Redesigning a minibinder against a bacterial acyl-CoA thioesterase

The starting design is a helical minibinder of 92 residues that lays its third and fourth helices across strands and a loop of its target, a bacterial acyl-CoA thioesterase. All structures here are computed, and each outcome comes from comparing predicted interfaces, with nothing measured.

Target sequence: MADRQLLHTAHIPVRWGDMDSYGHVNNTLYFQYLEEARVAWFETLGIDLEGAAEGPVVLQSLHTYLKPVVHPATVVVELYAGRLGTSSLVLEHRLHTLEDPQGTYGEGHCKLVWVRHAENRSTPVPDSIRAAIA

Starting binder sequence: SKLKKNLEKAREELEEYVEKLGDEEIIKLAEKVLDGLEKIIKEVKDPEERLKKMDEALFVYFEEVEDYDPEGRKAYVMYKVSQKFNKYFVNN

This is the structural model for those sequences.
Amino acid sequence: MADRQLLHTAHIPVRWGDMDSYGHVNNTLYFQYLEEARVAWFETLGIDLEGAAEGPVVLQSLHTYLKPVVHPATVVVELYAGRLGTSSLVLEHRLHTLEDPQGTYGEGHCKLVWVRHAENRSTPVPDSIRAAIA
Amino acid sequence: SKLKKNLEKAREELEEYVEKLGDEEIIKLAEKVLDGLEKIIKEVKDPEERLKKMDEALFVYFEEVEDYDPEGRKAYVMYKVSQKFNKYFVNN
Repeated sequence: MADRQLLHTAHIPVRWGDMDSYGHVNNTLYFQYLEEARVAWFETLGIDLEGAAEGPVVLQSLHTYLKPVVHPATVVVELYAGRLGTSSLVLEHRLHTLEDPQGTYGEGHCKLVWVRHAENRSTPVPDSIRAAIA
Repeated sequence: SKLKKNLEKAREELEEYVEKLGDEEIIKLAEKVLDGLEKIIKEVKDPEERLKKMDEALFVYFEEVEDYDPEGRKAYVMYKVSQKFNKYFVNN
């Protein structure tokens, strides 16, 4: 069993319109659920992404599709701490549903780097994130 | 092959970007990373395993520079490399 630090749990209701022609949540929508989860976590830390001169960008995002999610469902995204570097953070995730909390529907990671685009450089991870993971 | 052509395009675009920056260290970093990705493409035949290994290698390269990058310029270039990787090898 992994001794990962749970950072946040997000609940995202699945809409009927999220289904593709095969009757399952469209695979691209999982990345939107994952984004919603990490933005929600940043908000709990007081991190305001809107209009900020510095902010996180996705370096890489990977999601392994283990079981398809089918409407009606509420997706539950568990975010776990991964590597925390000077300018980077890896968020690991497990995805299940309220209807099947022991099932793993997907898992993966999102590798983030903080940058200031105007200066073409990375910047340190916010102190509030570093404090939350310590 | 399509993989070879995509790598050539990624290399061309990234080299144009880094040459405009005029930093020899940055140019060498971009070339090192592209050469490493090319090796994986040649050695790993299973598409799913290849993408996973390329994803892992990109982050290892990022980790190698992050601690020695006080101005953040190498890490930003690695972000640009990741954009090209995603464009040509993940999102097509």

On the binder's third helix, D55 hydrogen-bonds to target Q60, F59 leans on target K111, and F62 rests against target L59, S88 and V113. Binder E63 and E66 pair with target R83, and E66 also hydrogen-bonds to target T86, S87 and S88. The binder's loop residue G72 meets target S122 backbone to backbone. On its fourth helix, Y76 and Y79 lie by target H117, and S82 touches target L59.

Every mutation is in the binder, and each round starts from the best design so far.

Q: What do D55H and M78L do to the starting design?

A: Predicted binding is reduced, and neither is kept. H55 retains the backbone hydrogen bond to target Q60 but lacks the one made by the aspartate side chain. Position 78, on the fourth helix, only grazes target L59 either way. Binder E66 also loses a hydrogen bond to target S87. The cost cannot be assigned to one mutation.

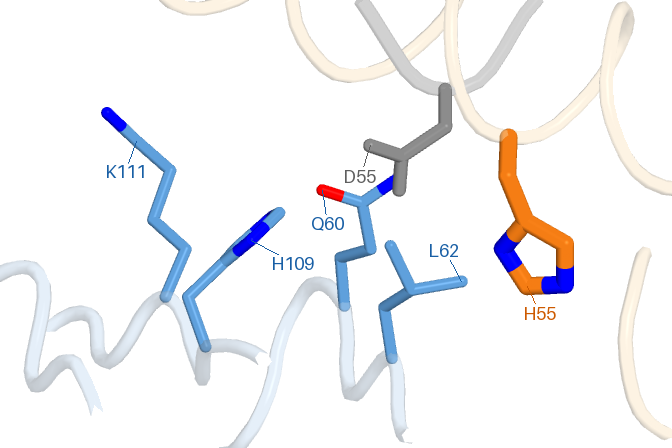
D55H near target Q60, L62, H109 and K111, with the old side chain gray, the new one orange and target residues blue. Dashes in these pictures mark polar contacts in a single prediction; the text follows the consensus of the predictions, so the two can differ.

Q: How does F59I fare?

A: It is computed to be favorable and is carried forward. The phenylalanine leaned only on target K111, while isoleucine also reaches target L59 and Q60. A compact, branched side chain may fit these strands better than a flat ring. Elsewhere, binder Y17 gains a hydrogen bond to target N120, and binder D55 loses its backbone bond to target Q60.

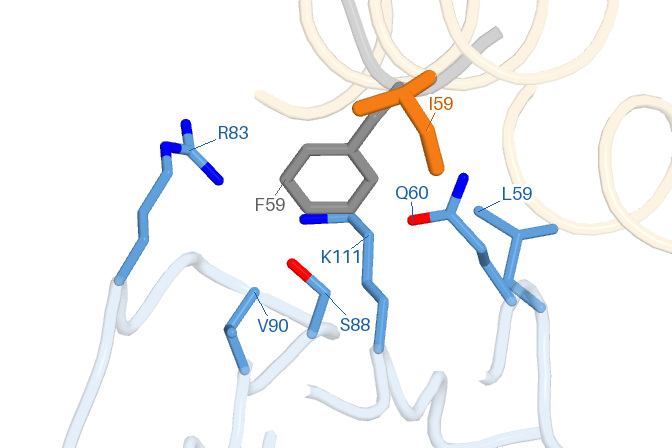
F59I with target L59, Q60 and K111.

Q: What happens with Y79V?

A: Predicted binding is unchanged, so tyrosine stays. Both residues touch target V57, but valine trades target H117 for V113. One nonpolar contact seems to make up for the other.

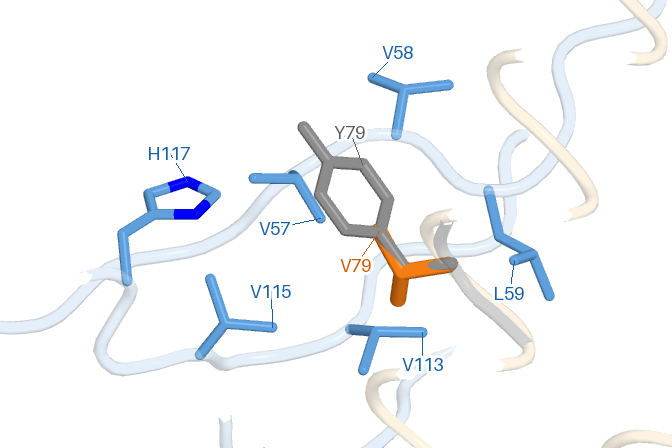
Y79V with target V57, V113 and H117.

Q: What about L58F with E63D?

A: Predicted binding is improved, and both are kept. Binder L58 had no steady contact, whereas the larger F58 reaches target Q60. Binder E63, by now salt-bridged to target K111, becomes an aspartate that pairs with both K111 and R83. Added surface and better charge pairing could each help, but the mutations are not tested apart.

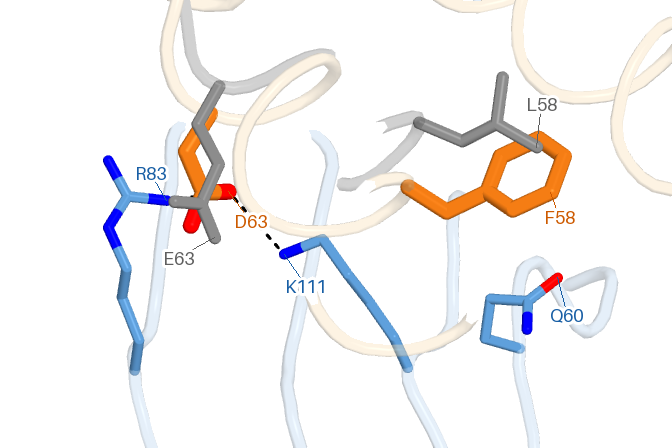
L58F and E63D with target Q60, R83 and K111.

Q: What follows from E66Q and Y79N?

A: Predicted binding is greatly reduced, and the pair is dropped. The model cannot place this binder reliably, so its new contacts are unknown. Glutamine removes the charge that paired with target R83, and asparagine puts a small polar group where a ring met target V57 and H117. Either could be responsible.

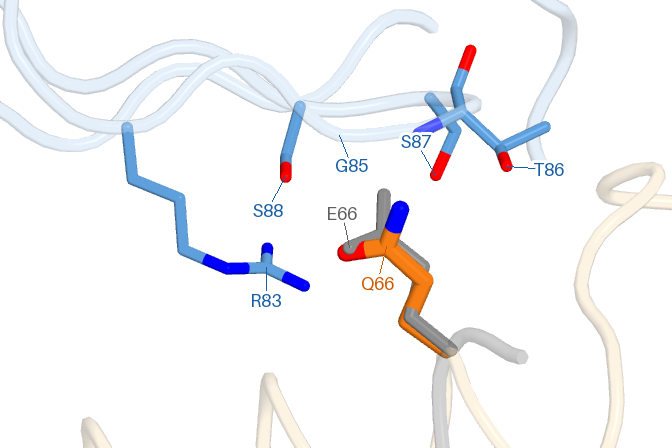
E66Q, laid onto the earlier design's pose, with target R83 and G85 to S88.

Q: What does D55Q do?

A: The mutation is computed to be favorable and joins the best design so far. Binder D55 had come to sit against target L62 and H109, hydrogen-bonding to the latter. The longer glutamine, which can both donate and accept, bonds to target Q60 and the backbone of S61 while still touching L62. Binder E56 takes over the bond to target H109, and binder K52 gains one to target T64. The benefit may come from this whole polar network.

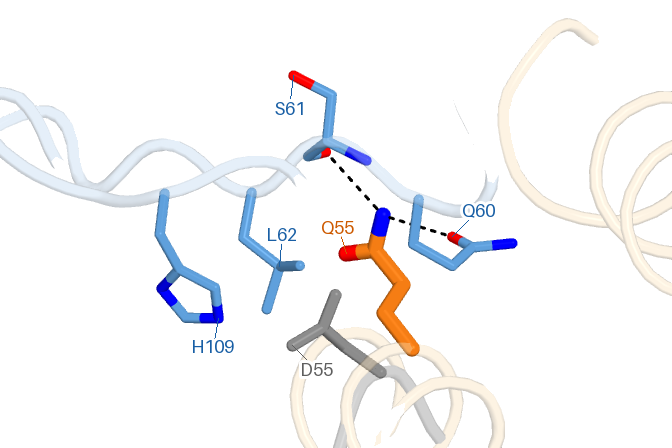
D55Q with target Q60, S61, L62 and H109.

Q: How does Q55W compare?

A: Predicted binding is reduced, so glutamine stays. Tryptophan lies against target L59 and Q60 but makes none of the glutamine's hydrogen bonds, and binder K52 lets go of target L62 and T64. Bulk appears to be a poor substitute for polar pairing here.

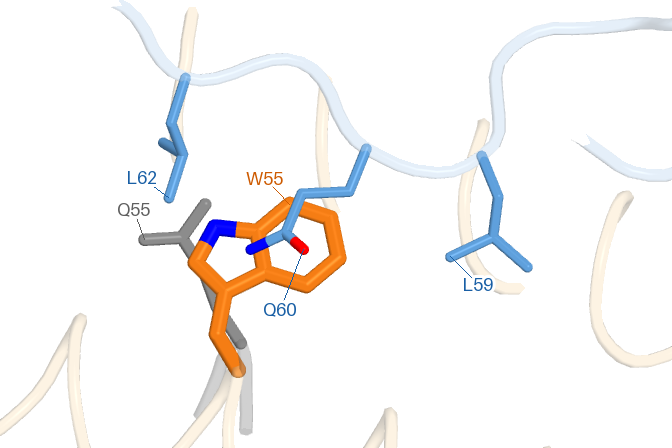
Q55W, with the old binder laid onto the new pose, beside target L59, Q60 and L62.

Q: What is the effect of F85I?

A: It is computed to be unfavorable and is discarded. From the fourth helix, the ring of F85 rested on target Q60, and isoleucine makes no steady contact. Binder Q55 also loses its hydrogen bond to that residue, and binder K52 loses its contacts. The ring may help hold target Q60 in place.

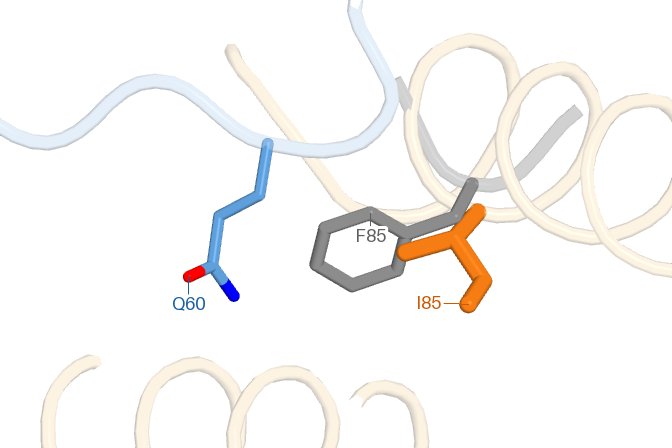
F85I with target Q60.

Q: What comes of E56K with F85D?

A: Predicted binding is sharply reduced, with no dependable placement of the binder, and neither is kept. E56K reverses the charge of a residue that touched target L62 and bonded to H109. F85D replaces the ring beside target Q60 with a small acid. Both changes plausibly contribute.

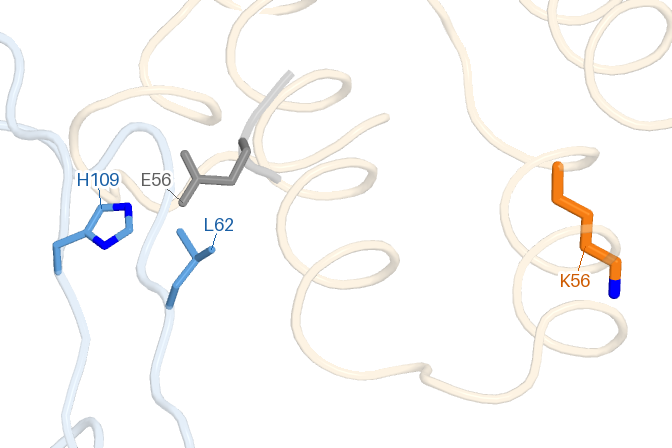
E56K, laid onto the earlier design's pose, with target L62 and H109.

Q: How do E66S and S82Q fare?

A: They are computed to be strongly unfavorable and are left behind. The model finds no convincing arrangement. Serine lacks the charge and reach that binder E66 used at target R83 and the nearby loop. Glutamine may crowd the spot where the small binder S82 bonded to target Q60 and the backbone of L59.

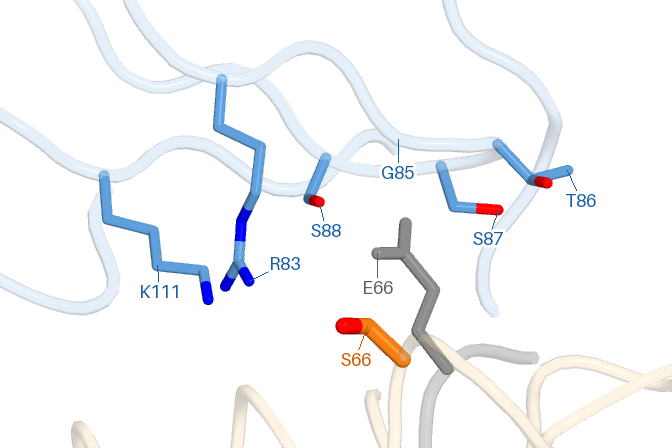
E66S with target R83 and G85 to S88.

Q: What do F62I and D67N do?

A: Predicted binding is greatly reduced, and both are dropped. Binder F62 spanned target L59, S88, K111 and V113, but isoleucine reaches only L59 and K111. Loop residue D67 merely brushed target T86, and asparagine makes no steady contact. The lost ring is the likelier cause, though it is not isolated.

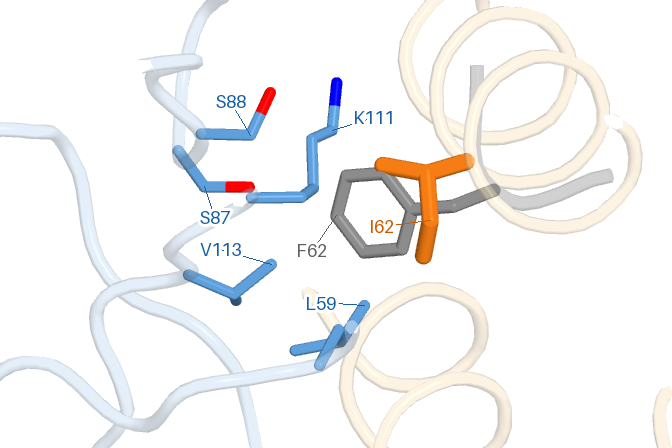
F62I with target L59, S88, K111 and V113.

Q: What happens when I59N accompanies E66S?

A: The pair is computed to be very unfavorable and is not kept. N59 still touches target K111 and adds a hydrogen bond to target Q60. S66, however, only skims target T86 and S87, without the glutamate's salt bridge or hydrogen bonds. Binder D67 picks up target R83, which apparently cannot offset the combined changes.

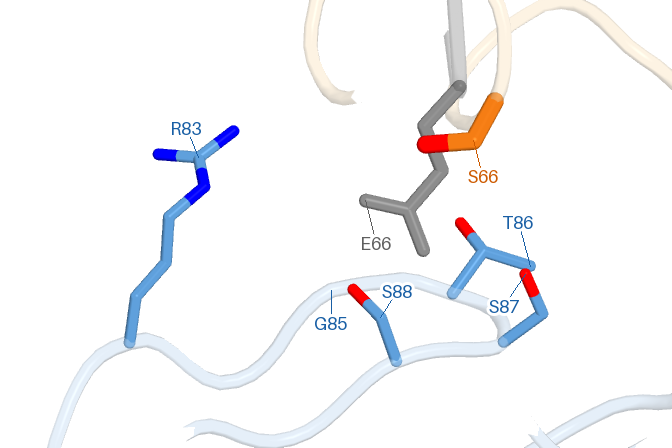
E66S with target R83 and G85 to S88.

Q: What about F62I with A75M?

A: Predicted binding is reduced, and the best design so far stands. I62 again loses target S88 and V113. On the fourth helix, A75 scarcely reached target S122, while methionine lies against both S122 and V113. It may partly fill the space the ring leaves, which would fit a milder loss than with F62I and D67N.

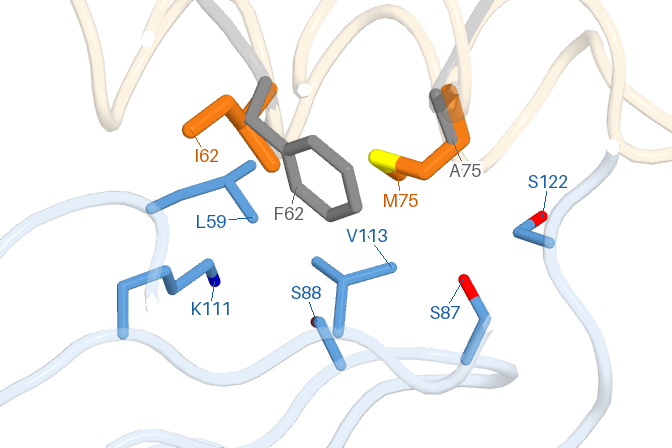
F62I and A75M with target L59, S88, V113 and S122.

Q: What does Y79V do in the present design?

A: Predicted binding is again about the same, and tyrosine is retained. Valine keeps target V57 and exchanges H117 for V113, suggesting that this site does not need an aromatic ring.

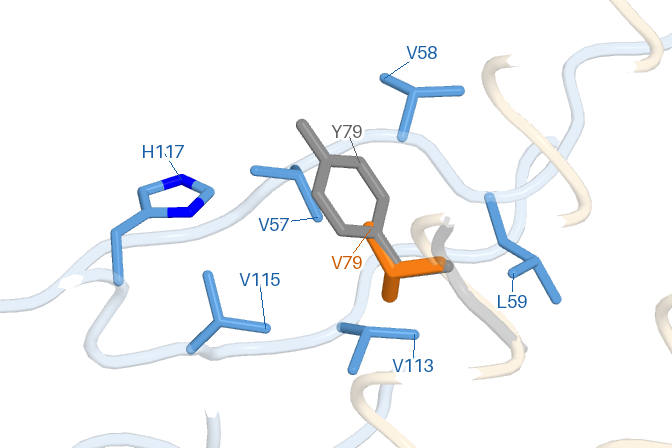
Y79V with target V57, V113 and H117.

Q: How does E71R fare?

A: It is computed to be strongly unfavorable and is rejected. This binder loop position hardly contacts target R121 before or after, and arginine only brushes target S122. A positive charge near R121 might be repelled, and binder K52 and Q55 lose hydrogen bonds farther away, but the local contacts do not explain so large a loss.

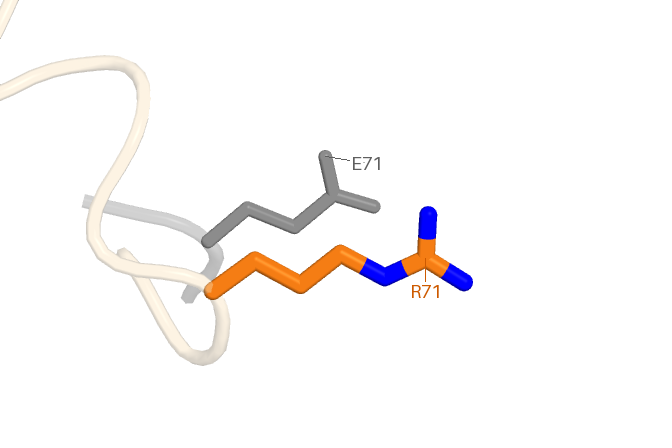
E71R, with no target residue close enough to be drawn.

Q: What results from E66S with Y79R?

A: Predicted binding is heavily reduced, and both are discarded. No trustworthy complex emerges. Serine again removes the acid facing target R83, while arginine brings a charge to the nonpolar target V57. Their separate shares are unknown.

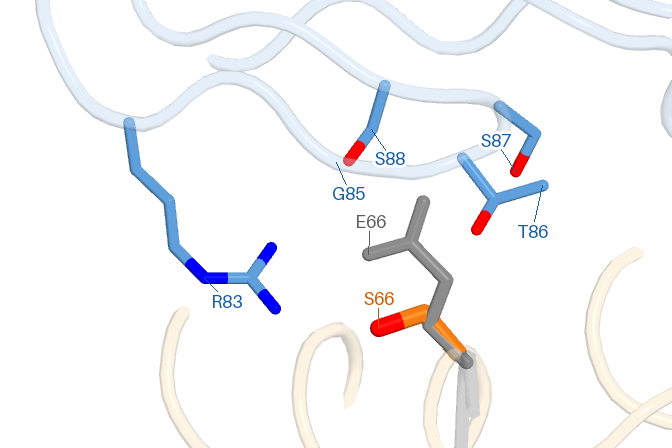
E66S, laid onto the earlier design's pose, with target R83 and G85 to S88.

Q: What does E66D do?

A: Predicted binding is greatly reduced, so glutamate stays. Aspartate keeps the charge and still hydrogen-bonds to target T86, S87 and S88. It loses the salt bridge to target R83, the contact with G85 and the bond to the backbone of S88, although binder D67 now pairs with R83. This lone mutation suggests that length matters here, since aspartate is just one carbon shorter.

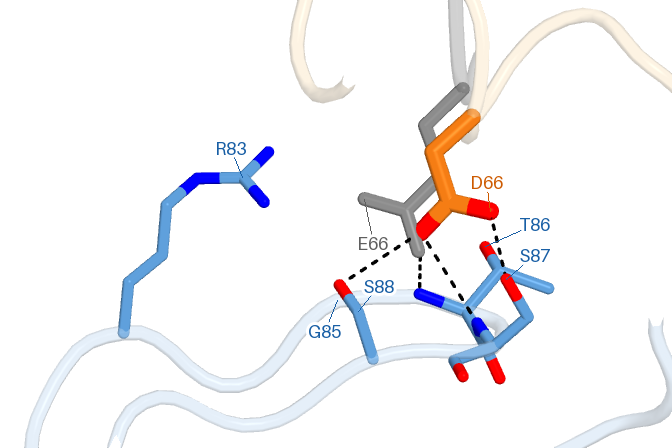
E66D with target R83 and G85 to S88.

Q: What is the effect of L14I with E31K?

A: Predicted binding is improved, and both are kept. They sit on the binder's first and second helices, with no steady target contact before or after. The contacts do not explain the gain, which might reflect the binder's own packing or charge.

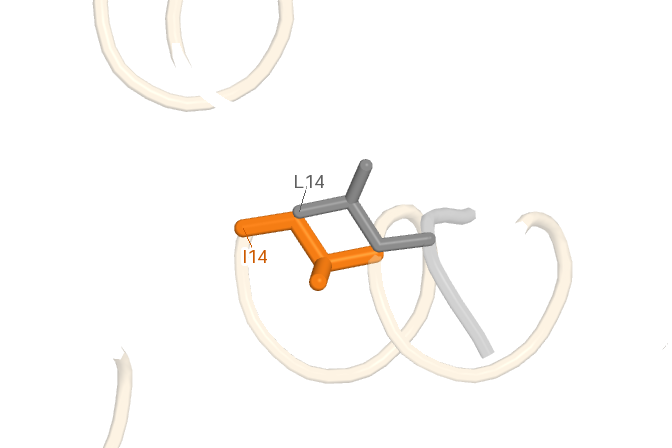
L14I, with no target residue close enough to be drawn.

The best design overall carries L14I, E31K, D55Q, L58F, F59I and E63D. Its predicted binding is greatly improved over the start, and its interface is modelled with confidence.

Final binder sequence: SKLKKNLEKAREEIEEYVEKLGDEEIIKLAKKVLDGLEKIIKEVKDPEERLKKMQEAFIVYFDEVEDYDPEGRKAYVMYKVSQKFNKYFVNN

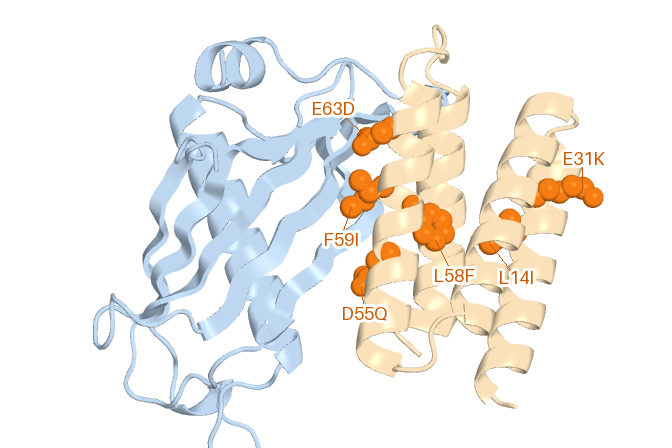
The final complex, target pale blue and binder pale orange, with side chains that differ from the start as orange spheres.

The predictions favor a glutamate at binder position 66, long enough to pair with target R83 while bonding into target T86, S87 and S88. Beside it, they favor an aromatic ring at binder 62 over target L59 and V113, isoleucine at 59 and, from a paired change, aspartate at 63 between target R83 and K111.

Around target Q60, they favor a hydrogen-bonding glutamine at binder 55 and phenylalanine at 85, probably also at 58. Binder K52, E56 and the small S82 extend the polar contacts, though none is tested alone. Binder 79 accepts tyrosine or valine, while G72 and Y76 contact the far end of the site and remain untested.

The predictions argue against shortening binder E66, putting tryptophan at 55, losing the ring at 85 or placing arginine at 71. On the weaker evidence of paired mutations, they also disfavor neutralizing E66, shrinking F62, reversing the charge at 56 and putting asparagine or arginine at 79.